The starting design is a 94-residue minibinder, modelled against an Apea-like HEPN domain-containing protein from Flavobacteriales.

Target sequence: MPVSQENINRWIDQANIDYIGHYIKAWIPFNAWYNNTYPQFNSDREKINTIKNDANTVRNAINMLLETDSQLSLEFKSHLATLIFQLQAQQINGRDGRISFDNIVKERNTINQKSIDFNRNRYFLRRTDGRFVGEVTSVQINVNKLSDSSSVFSYQHTEYDLVHLQNNAHYQGLSNQVKEQVRLCFQELEPSNIISVMQDEPREAPINYYVCDAYKLKRDIQNPNCYGHLVIRALIEILYQMRNVLFHGELVPNLEAQKAYNSAFHLLRIILEKIR

Starting binder sequence: GREERRRRVMEILVRRYVREFSEKTGYSEEEAERELRRIGDVVLASLPDVDDEELLARLFLREFADQVYIRGGLRVDLRRDYREALELLRERLG

Folding the sequences together gives this model.
């Protein structure tokens, strides 16, 4: 009896590897590792932030994989290049927007104060930063009349929080012009900027095996403007966001998603082998 | 020994960057020194157990520079320090 094409197609579909499923399974030992390493924190988000920003064996494993050319290191770099490509080609959306290497990393905004004279008032704003990128310990706002320096508005808070500012009763009583100018100055003091870790100008299309030139990340240990640490922070955050999309049920589990999770699975697997 | 050489490199880097780190962070120089030493100790503890001293030097300097930037916004100029640090880690002063 001939086998129907429908039955052949069903068996072809069954032969596909479920990389989404493998990624979920690989997350289990990663989760166990960071729970054991950082038991002092209550949430996964806090633990992931610590992995990204503190020296630890995962950061060290990724550094070693990027700095060497062993067979495993070359495999890792190939999957990294492929993941970068797949996330650009296939739009996977998390709760905060598209998951991509070009929008996942934050850097400290060095502009931490603003003084401007506008329409007979002087606007002075200052943000005081904490130890880590994005941490704020105080925000201070003083608006004074230029004529006699009398106070129009004064505000202080221990966080950078526009909603808290706008809910201030004295702020709400200000004229619309003063409110708008305060808001504009406040927004210039955003504690961190989103930066891309990808090259501005891709070089060439990939060839039929490992080629990173078109998606080469900004990395040069000997250049003082090097964003080397950004690659590691980006990868850890990307892996976490790709995990969250699955657990929140937000992903359309199609063949294109499987390609991205193929690369993500192998990256996580190799990291886990290095810290085993 | 090897650990002694690594600590000597850390001490050199701490002394070189304490003033700049203090200026960038707003810490006193004493606070900046304590934080830079803490960074160095954590980075040393994180290094893999490999025999390649040049690789170890690159891994140490990379992570130290990363941590100094993450903690204080200071960009370490590895070109200035890399050759000296490698010599100290690789050989065997004395």
């Amino acid at each position: 009896m001939p086998v129907s094409q429908e039955n052949i197609n069903r068996w072809i579909d069954q032969a596909n590897i479920d990389y989404i499923g493998h990624y979920i399974k690989a997350w289990i030992p990663f989760n166990a590792w960071y729970n054991n390493t950082y038991p002092q924190f209550n949430s996964d988000r806090e633990k992931i932030n610590t992995i990204k920003n503190d020296a630890n064996t995962v950061r060290n494993a990724i550094n070693m994989l990027l700095e060497t050319d062993s067979q495993l290191s070359l495999e890792f770099k190939s999957h990294l290049a492929t993941l970068i490509f797949q996330l650009q080609a296939q739009q996977i959306n998390g709760r905060d927007g598209r998951i991509s290497f070009d929008n996942i990393v934050k850097e400290r905004n060095t502009i931490n104060q603003k003084s401007i004279d506008f329409n007979r008032n002087r606007y002075f704003l200052r943000r005081t930063d904490g130890r880590f990128v994005g941490e704020v310990t105080s925000v201070q706002i003083n608006v004074n009349k230029l004529s006699d320096s009398s106070s129009v508005f004064s505000y202080q808070h221990t966080e950078y929080d526009l909603v808290h500012l706008q809910n201030n009763a004295h702020y709400q009583g200000l004229s619309n012009q003063v409110k708008e100018q305060v808001r504009l100055c406040f927004q210039e003091l955003e504690p961190s900027n989103i930066i891309s870790v990808m090259q501005d100008e891709p070089r060439e299309a990939p060839i039929n095996y490992y080629v990173c030139d078109a998606y080469k990340l900004k990395r040069d240990i000997q250049n003082p403007n090097c964003y080397g640490h950004l690659v590691i922070r980006a990868l850890i955050e990307i892996l976490y966001q790709m995990r969250n999309v699955l657990f929140h049920g937000e992903l359309v589990p199609n063949l294109e998603a499987q390609k991205a999770y193929n690369s993500a699975f192998h990256l996580l697997r190799i990291i886990l082998e290095k810290i085993r | 020994g090897r650990e002694e050489r690594r600590r000597r490199v850390m001490e050199i880097l701490v002394r070189r960057y304490v003033r700049e780190f203090s200026e960038k962070t707003g810490y006193s120089e004493e606070e900046a020194e304590r934080e830079l030493r803490r960074i160095g100790d954590v980075v040393l503890a994180s290094l893999p157990d490999v025999d390649d001293e040049e690789l170890l030097a690159r891994l140490f300097l990379r992570e130290f520079a990363d941590q100094v930037y993450i903690r204080g916004g200071l960009r370490v100029d590895l070109r200035r320090d890399y050759r000296e640090a490698l010599e100290l880690l690789r050989e065997r002063l004395g």

All structures and outcomes described here are computed rather than measured, and real binding may differ.

The binder meets the target mainly through helix 3. At one end, its Leu55 and Leu59 rest against target Asn63, Met64 and Thr68, while its Arg58 and Arg62 pair with target Glu67. In the middle, binder Glu63 and Asp66 form salt bridges to target Arg59. The far end reaches target Asn53, Asp54 and Glu107, and helices 2 and 4 add contacts at the edges.

Each variant is built on the template, meaning the best design so far. Residues belong to the binder unless marked as the target's.

## Variant 1: R71S+R75E

Arg71 in helix 3 forms a salt bridge with target Asp54, and Arg75 in the following loop forms another with target Glu107. In the model, the R71S+R75E change seems to hurt. Ser71 finds no lasting partner, and Glu75 only grazes target Asn225. Removing positive charge beside acidic target residues is the likely cost, though the mutations cannot be judged separately here. The starting design remains the template.

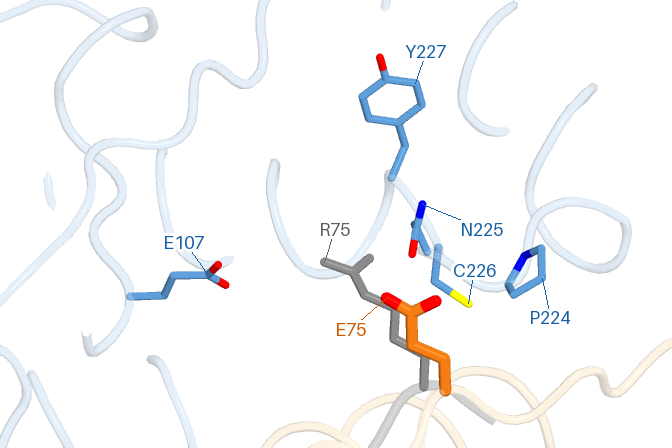
R75E is shown near target Glu107 and Asn225, with the old side chain gray, the new one orange and target residues blue. Throughout, dashed lines are the polar contacts of just the one model drawn; the discussion ignores those that don't recur across predictions.

## Variant 2: Y69F+R71L

Tyr69 hydrogen-bonds to target Glu107 and leans on target His229, while Arg71 pairs with target Asp54. Predicted binding strength for Y69F+R71L is far lower than for the template, which is kept. The variant cannot be placed reliably, so its contacts are unknown. Both mutations remove a polar group facing a carboxylate, which may explain the loss.

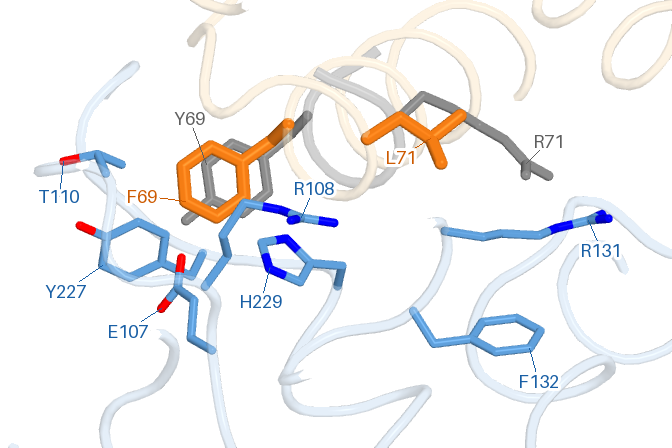
Y69F+R71L is shown with target Glu107, Arg131 and His229.

## Variant 3: I70T

Ile70 in helix 3 lies against target Asn53. Relative to the template, I70T leaves the predicted association about the same and is not adopted. Thr70 makes a backbone hydrogen bond with target Arg108, and Asp66 gains a salt bridge to target Arg233, but Tyr69 lets go of target Glu107. These gains and losses may roughly cancel.

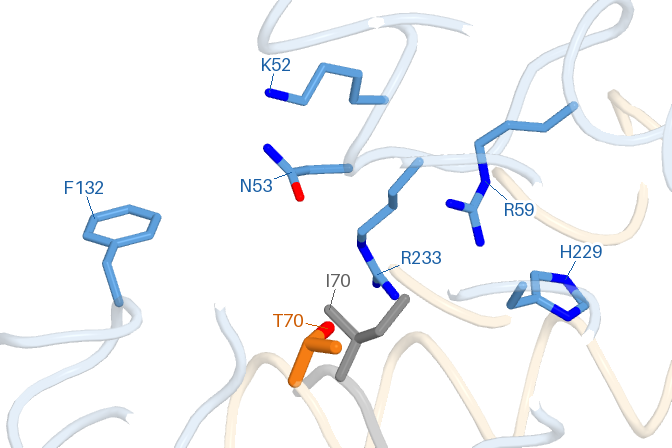
I70T is shown with target Asn53, Phe132 and Arg233.

## Variant 4: R58Y+L59V

Arg58 holds target Glu67 by both side chain and backbone, and neighbouring Leu59 sits against target Asn63 and Met64. R58Y+L59V is predicted to make a much poorer binder, so the template stands. No dependable arrangement of the complex emerges. Tyrosine cannot form the salt bridge, and valine is shorter than leucine and less suited to a helix, so either could be responsible.

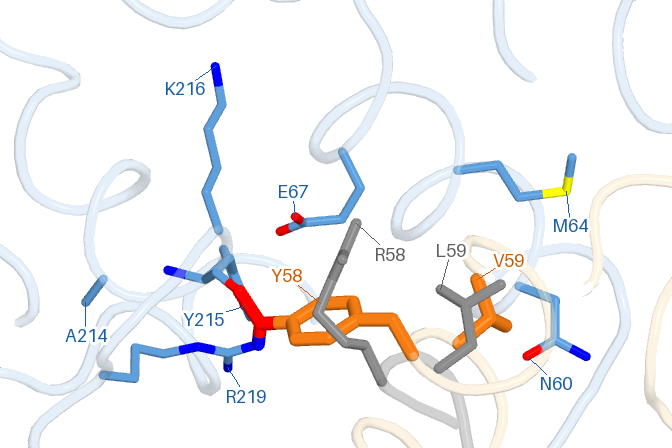
R58Y+L59V is shown with target Asn60, Met64 and Glu67.

## Variant 5: V43M

Val43 in helix 2 only brushes target Ala55. For V43M, the prediction is improved binding, and this variant becomes the template. Met43 makes the same marginal contact, so its own interactions do not explain the gain. Nearby, Val42 now meets target Ala55, and Arg38 pairs with target Asp54 while approaching the like-charged target Arg131. Helix 2 may settle more favorably, even though Arg62 and Tyr69 give up some packing.

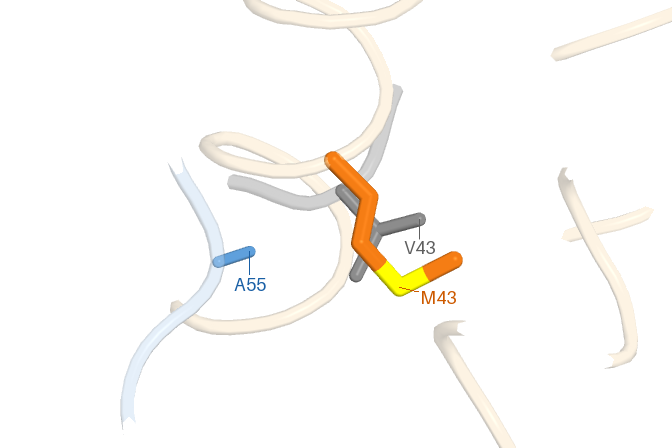
V43M is shown beside target Ala55.

## Variant 6: E63T

Glu63, in the middle of helix 3, touches target Ala55 and forms a salt bridge with target Arg59. The binder bearing E63T is expected to stick far worse than the template and is set aside. Thr63 hydrogen-bonds to target Asn63, but the binder shifts, losing backbone hydrogen bonds at Ser46, Leu59 and Arg71. A short neutral side chain apparently cannot replace the charge pair that helps position the helix.

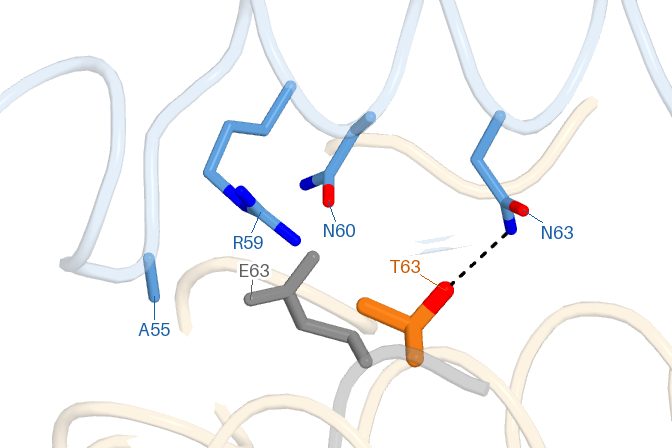
E63T is shown with target Ala55, Arg59 and Asn63.

## Variant 7: E35R+E63R

Glu35 in helix 2 pairs with target Arg131, as Glu63 does with target Arg59. The E35R+E63R change seems to hurt predicted binding badly, and neither mutation is kept. The model finds no trustworthy placement. Both reversals would set arginine against arginine. Given the result of E63T, position 63 could account for much of the damage.

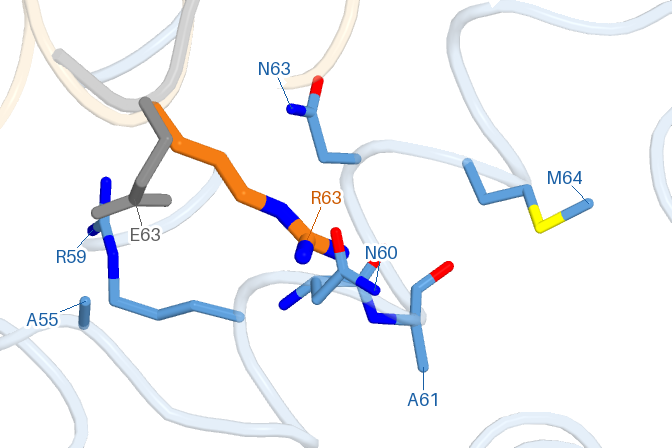
E63R is shown near target Arg59 and Asn63, with the variant laid onto the earlier design's pose.

## Variant 8: Q67F

Gln67 in helix 3 hydrogen-bonds to the backbone of target Asn53 and lies along target Asp54 and Ala55. Computed binding strength for Q67F is far below that of the template, which stays. Phe67 only skims target Asn53 and Asp54, and Arg71 loses its salt bridge. This spot probably needs a slim hydrogen-bonding group, a role an aromatic ring cannot fill.

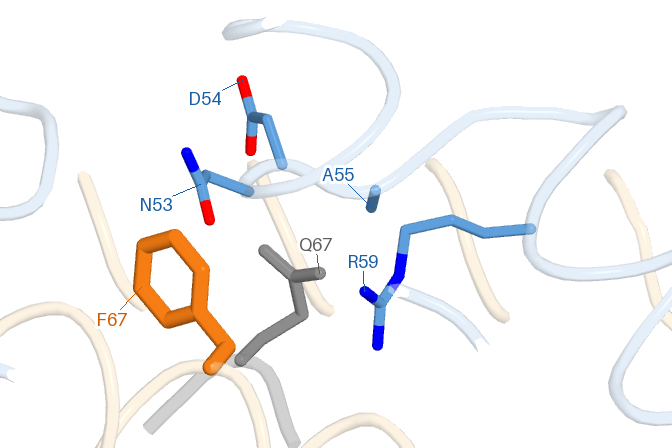
Q67F is shown with target Asn53, Asp54 and Ala55.

## Variant 9: E35Q+L78V

Glu35 forms a salt bridge with target Arg131, and Leu78 in helix 4 rests on target Ile221. Relative to the template, E35Q+L78V strengthens the predicted association, and both mutations are carried forward. Gln35 has no persistent contact, and Val78 hardly reaches target Ile221. However, Arg62 regains its contact with that isoleucine and Arg75 pairs again with target Glu107, while Arg38 loses target Asp54. The benefit seems indirect and cannot be assigned to either mutation alone.

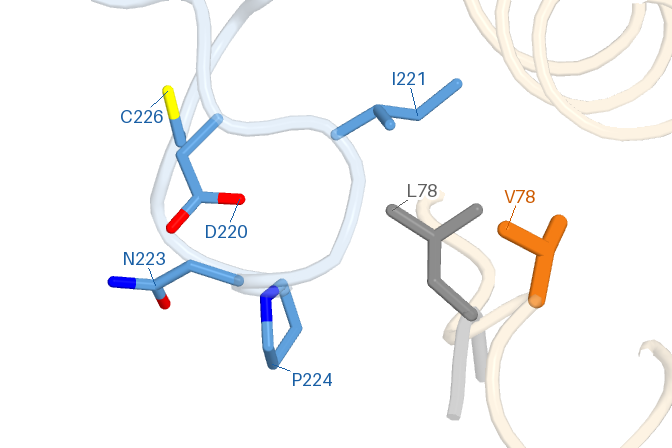
L78V is shown with target Ile221 and Pro224.

## Variant 10: P48I+D66S

Pro48, in the loop after helix 2, touches target Asn60 and Met64. Asp66 pairs with target Arg59 and lies against target His229. P48I+D66S makes a poorer binder in the model and is dropped. Ile48 has no stable contact, while Ser66 keeps target His229 but offers target Arg59 only a hydrogen bond. Lost charge, lost packing or a more flexible loop could each contribute.

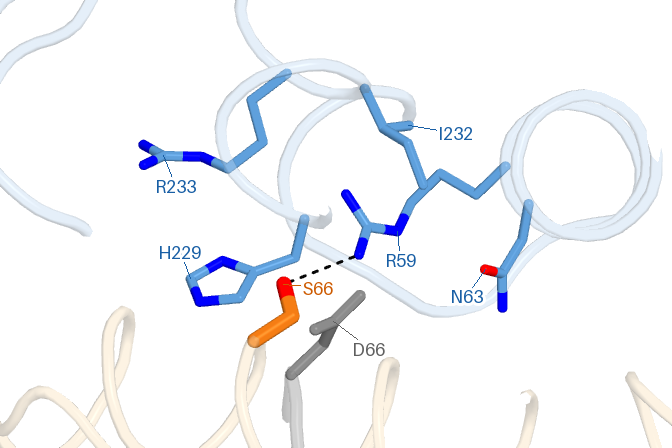
D66S is shown with target Arg59, His229 and Arg233.

## Variant 11: R71G

In this template, Arg71 pairs with target Asp54 and lies against target Arg131 despite their like charges. For R71G, the prediction is greatly weakened binding, so the arginine stays. Gly71 holds nothing on the target, and the recently regained contacts of Arg62 and Arg75 disappear. Glycine may loosen the helix, but variants with serine or leucine here also lost ground, which suggests that the long, positive side chain itself matters.

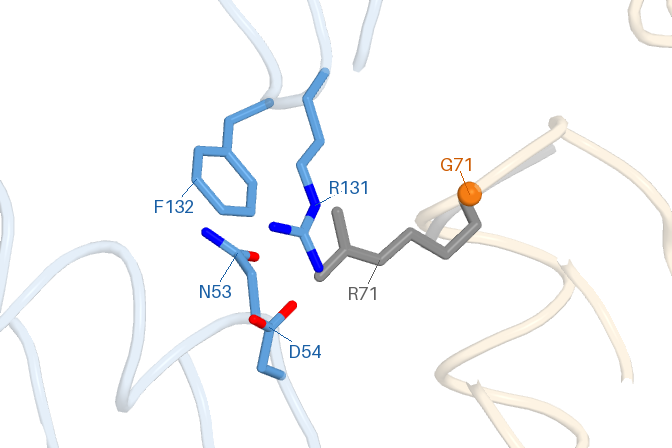
R71G is shown with target Asp54, Arg131 and Phe132.

## Variant 12: Y69F+I70M

Tyr69 hydrogen-bonds to target Glu107 and touches target His229, while Ile70 contacts target Asn53 and Arg233. The binder bearing Y69F+I70M is expected to stick less well than the template and is not kept. Met70 retains the isoleucine's partners and adds target Val133, but Phe69 scarcely meets target Glu107, and Arg75 also loses that residue. The missing hydroxyl is a plausible cause, although neither variant containing Y69F isolates it.

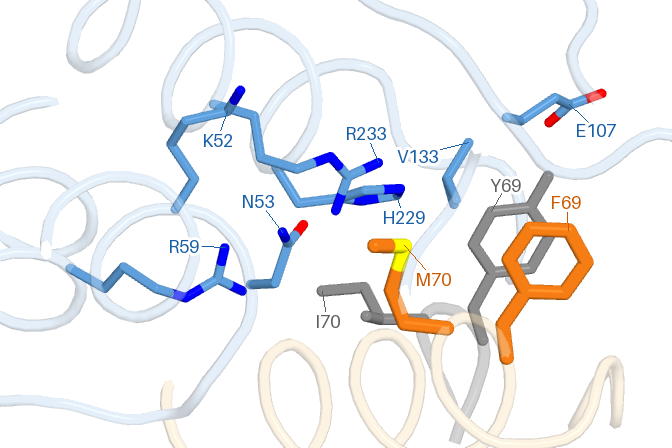
Y69F+I70M is shown with target Asn53, Glu107, Val133 and Arg233.

## Variant 13: M43I+S46M

In helix 2, Met43 now rests on target Ala55, and Ser46 touches target Asn56 and makes a backbone hydrogen bond with target Asn60. The M43I+S46M change seems to do little to predicted binding, leaving the template as it is. Ile43 loses contact, whereas Met46 spreads over target Ala55, Asn56, Thr57 and Asn60. Its extra packing may merely offset the losses, which include the salt bridge from Arg75.

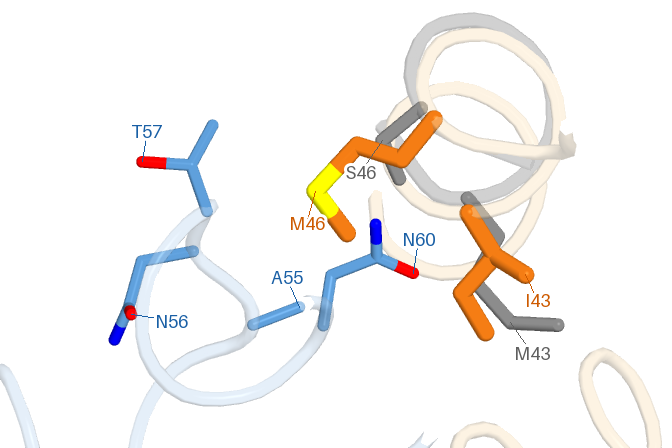
M43I+S46M is shown with target Ala55, Asn56, Thr57 and Asn60, with the old binder laid onto the new pose.

## Variant 14: Y69R

Tyr69 lies against target His229 and Glu107, hydrogen-bonding to the latter. Predicted binding strength for Y69R is higher than for the template, and this variant takes its place. Arg69 stays against target Glu107 and forms a salt bridge with it, while Arg38 recovers its pairing with target Asp54. That glutamate appears to prefer a positive partner to a neutral hydrogen-bond donor. This also fits the poorer results with phenylalanine, which is neither.

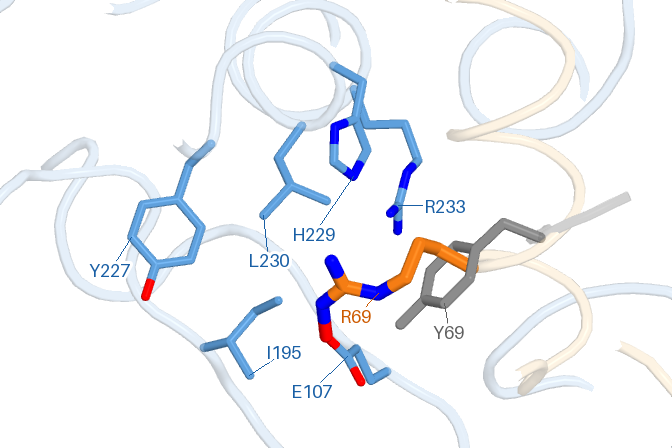
Y69R is shown with target Glu107, Tyr227 and His229.

## Variant 15: R79K

Arg79 in helix 4 touches target Pro224. Relative to the template, R79K does not appreciably alter the computed association, and arginine is retained. Lys79 makes the same contact, and the rest of the interface is unchanged. Either long side chain can probably supply this packing at the edge of the site.

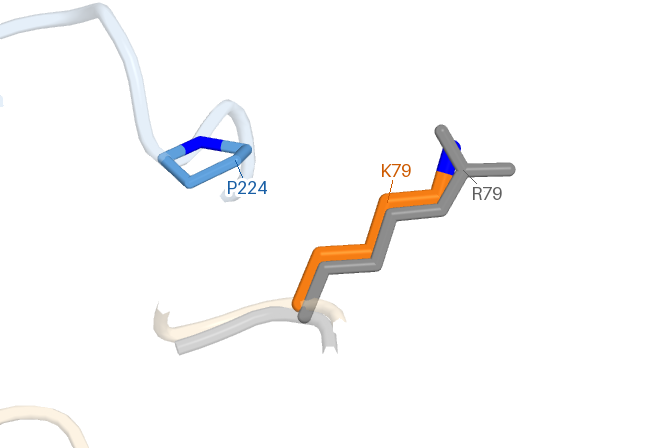
R79K is shown beside target Pro224.

## Variant 16: L59Q

Leu59 nestles among target Asn63, Met64 and Glu67, with a backbone hydrogen bond to the asparagine. L59Q is predicted to make a far poorer binder than the template and is discarded. The model cannot settle on a bound position. Glutamine is similar in size to leucine but polar, so this site probably needs hydrophobic packing. The earlier variant containing the smaller valine is consistent with size mattering too.

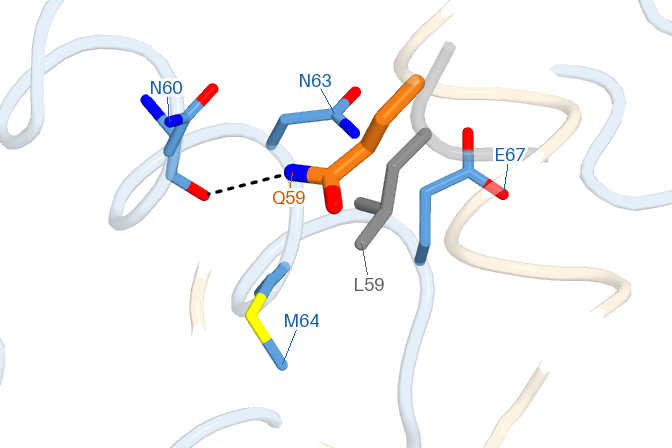
L59Q is shown with target Asn63, Met64 and Glu67.

## Variant 17: V42S+L55E

Val42 in helix 2 contacts target Ala55 and Asn56, and Leu55 in helix 3 covers target Met64 and Thr68. For V42S+L55E, the prediction is much weaker binding, and the template is unchanged. The placement is too uncertain to read contacts from. Both mutations make a nonpolar contact polar, and Glu55 might also be repelled by target Glu67, but their separate effects are unknown.

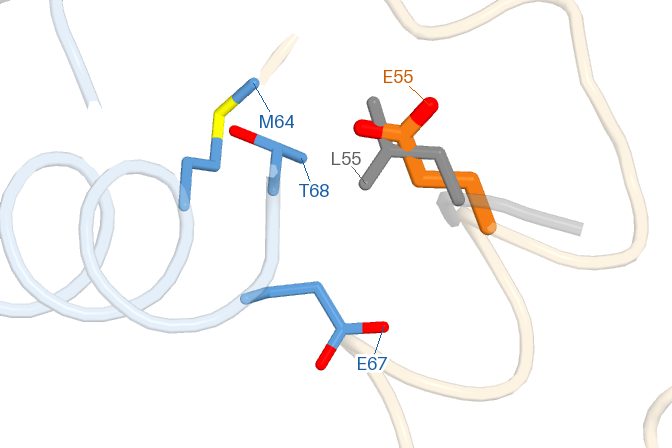
L55E is shown with target Met64, Glu67 and Thr68.

## The resulting design

The best design is variant 14, which carries E35Q+V43M+Y69R+L78V. It is predicted to bind far better than the starting design, and its interface is modelled with confidence.

Final binder sequence: GREERRRRVMEILVRRYVREFSEKTGYSEEEAERQLRRIGDVMLASLPDVDDEELLARLFLREFADQVRIRGGLRVDVRRDYREALELLRERLG

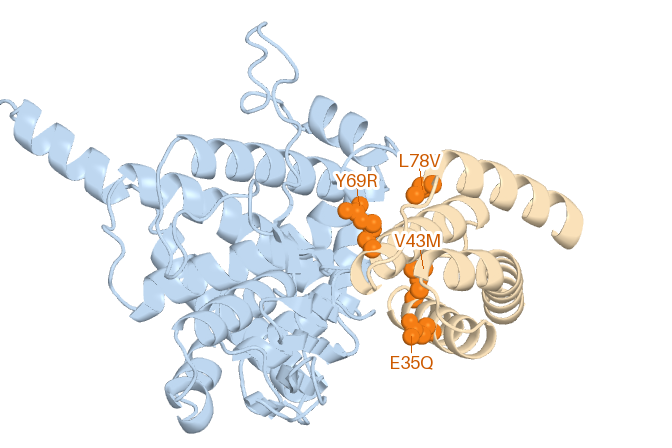
The whole final complex is shown with the target pale blue, the binder pale orange and the side chains of E35Q+V43M+Y69R+L78V as orange spheres.

## What this target wants

The predictions favor a central helix that is hydrophobic at one end, acidic in the middle and basic at the other end. Leu55 and Leu59 cover the patch around target Met64, with Arg58 and Arg62 alongside to pair with target Glu67. Glu63 and Asp66 meet target Arg59, and Gln67 hydrogen-bonds to the backbone of target Asn53. Arginine is favored at position 69, opposite target Glu107. It is also favored at 71, although the final contacts do not show why, since Arg38 is by then the partner of target Asp54. Single mutations support the preferences at 59, 63, 67, 69 and 71, while the others rest on paired mutations or contacts alone.

There is more freedom elsewhere. Position 70 accepts threonine, 79 accepts lysine, and the gains from Met43 and from Gln35 with Val78 seem to arise indirectly. The predictions argue against polar residues on the leucine patch, loss or reversal of the negative charge facing target Arg59, phenylalanine at 67, and removal of the polar or positive groups at 69 and 71.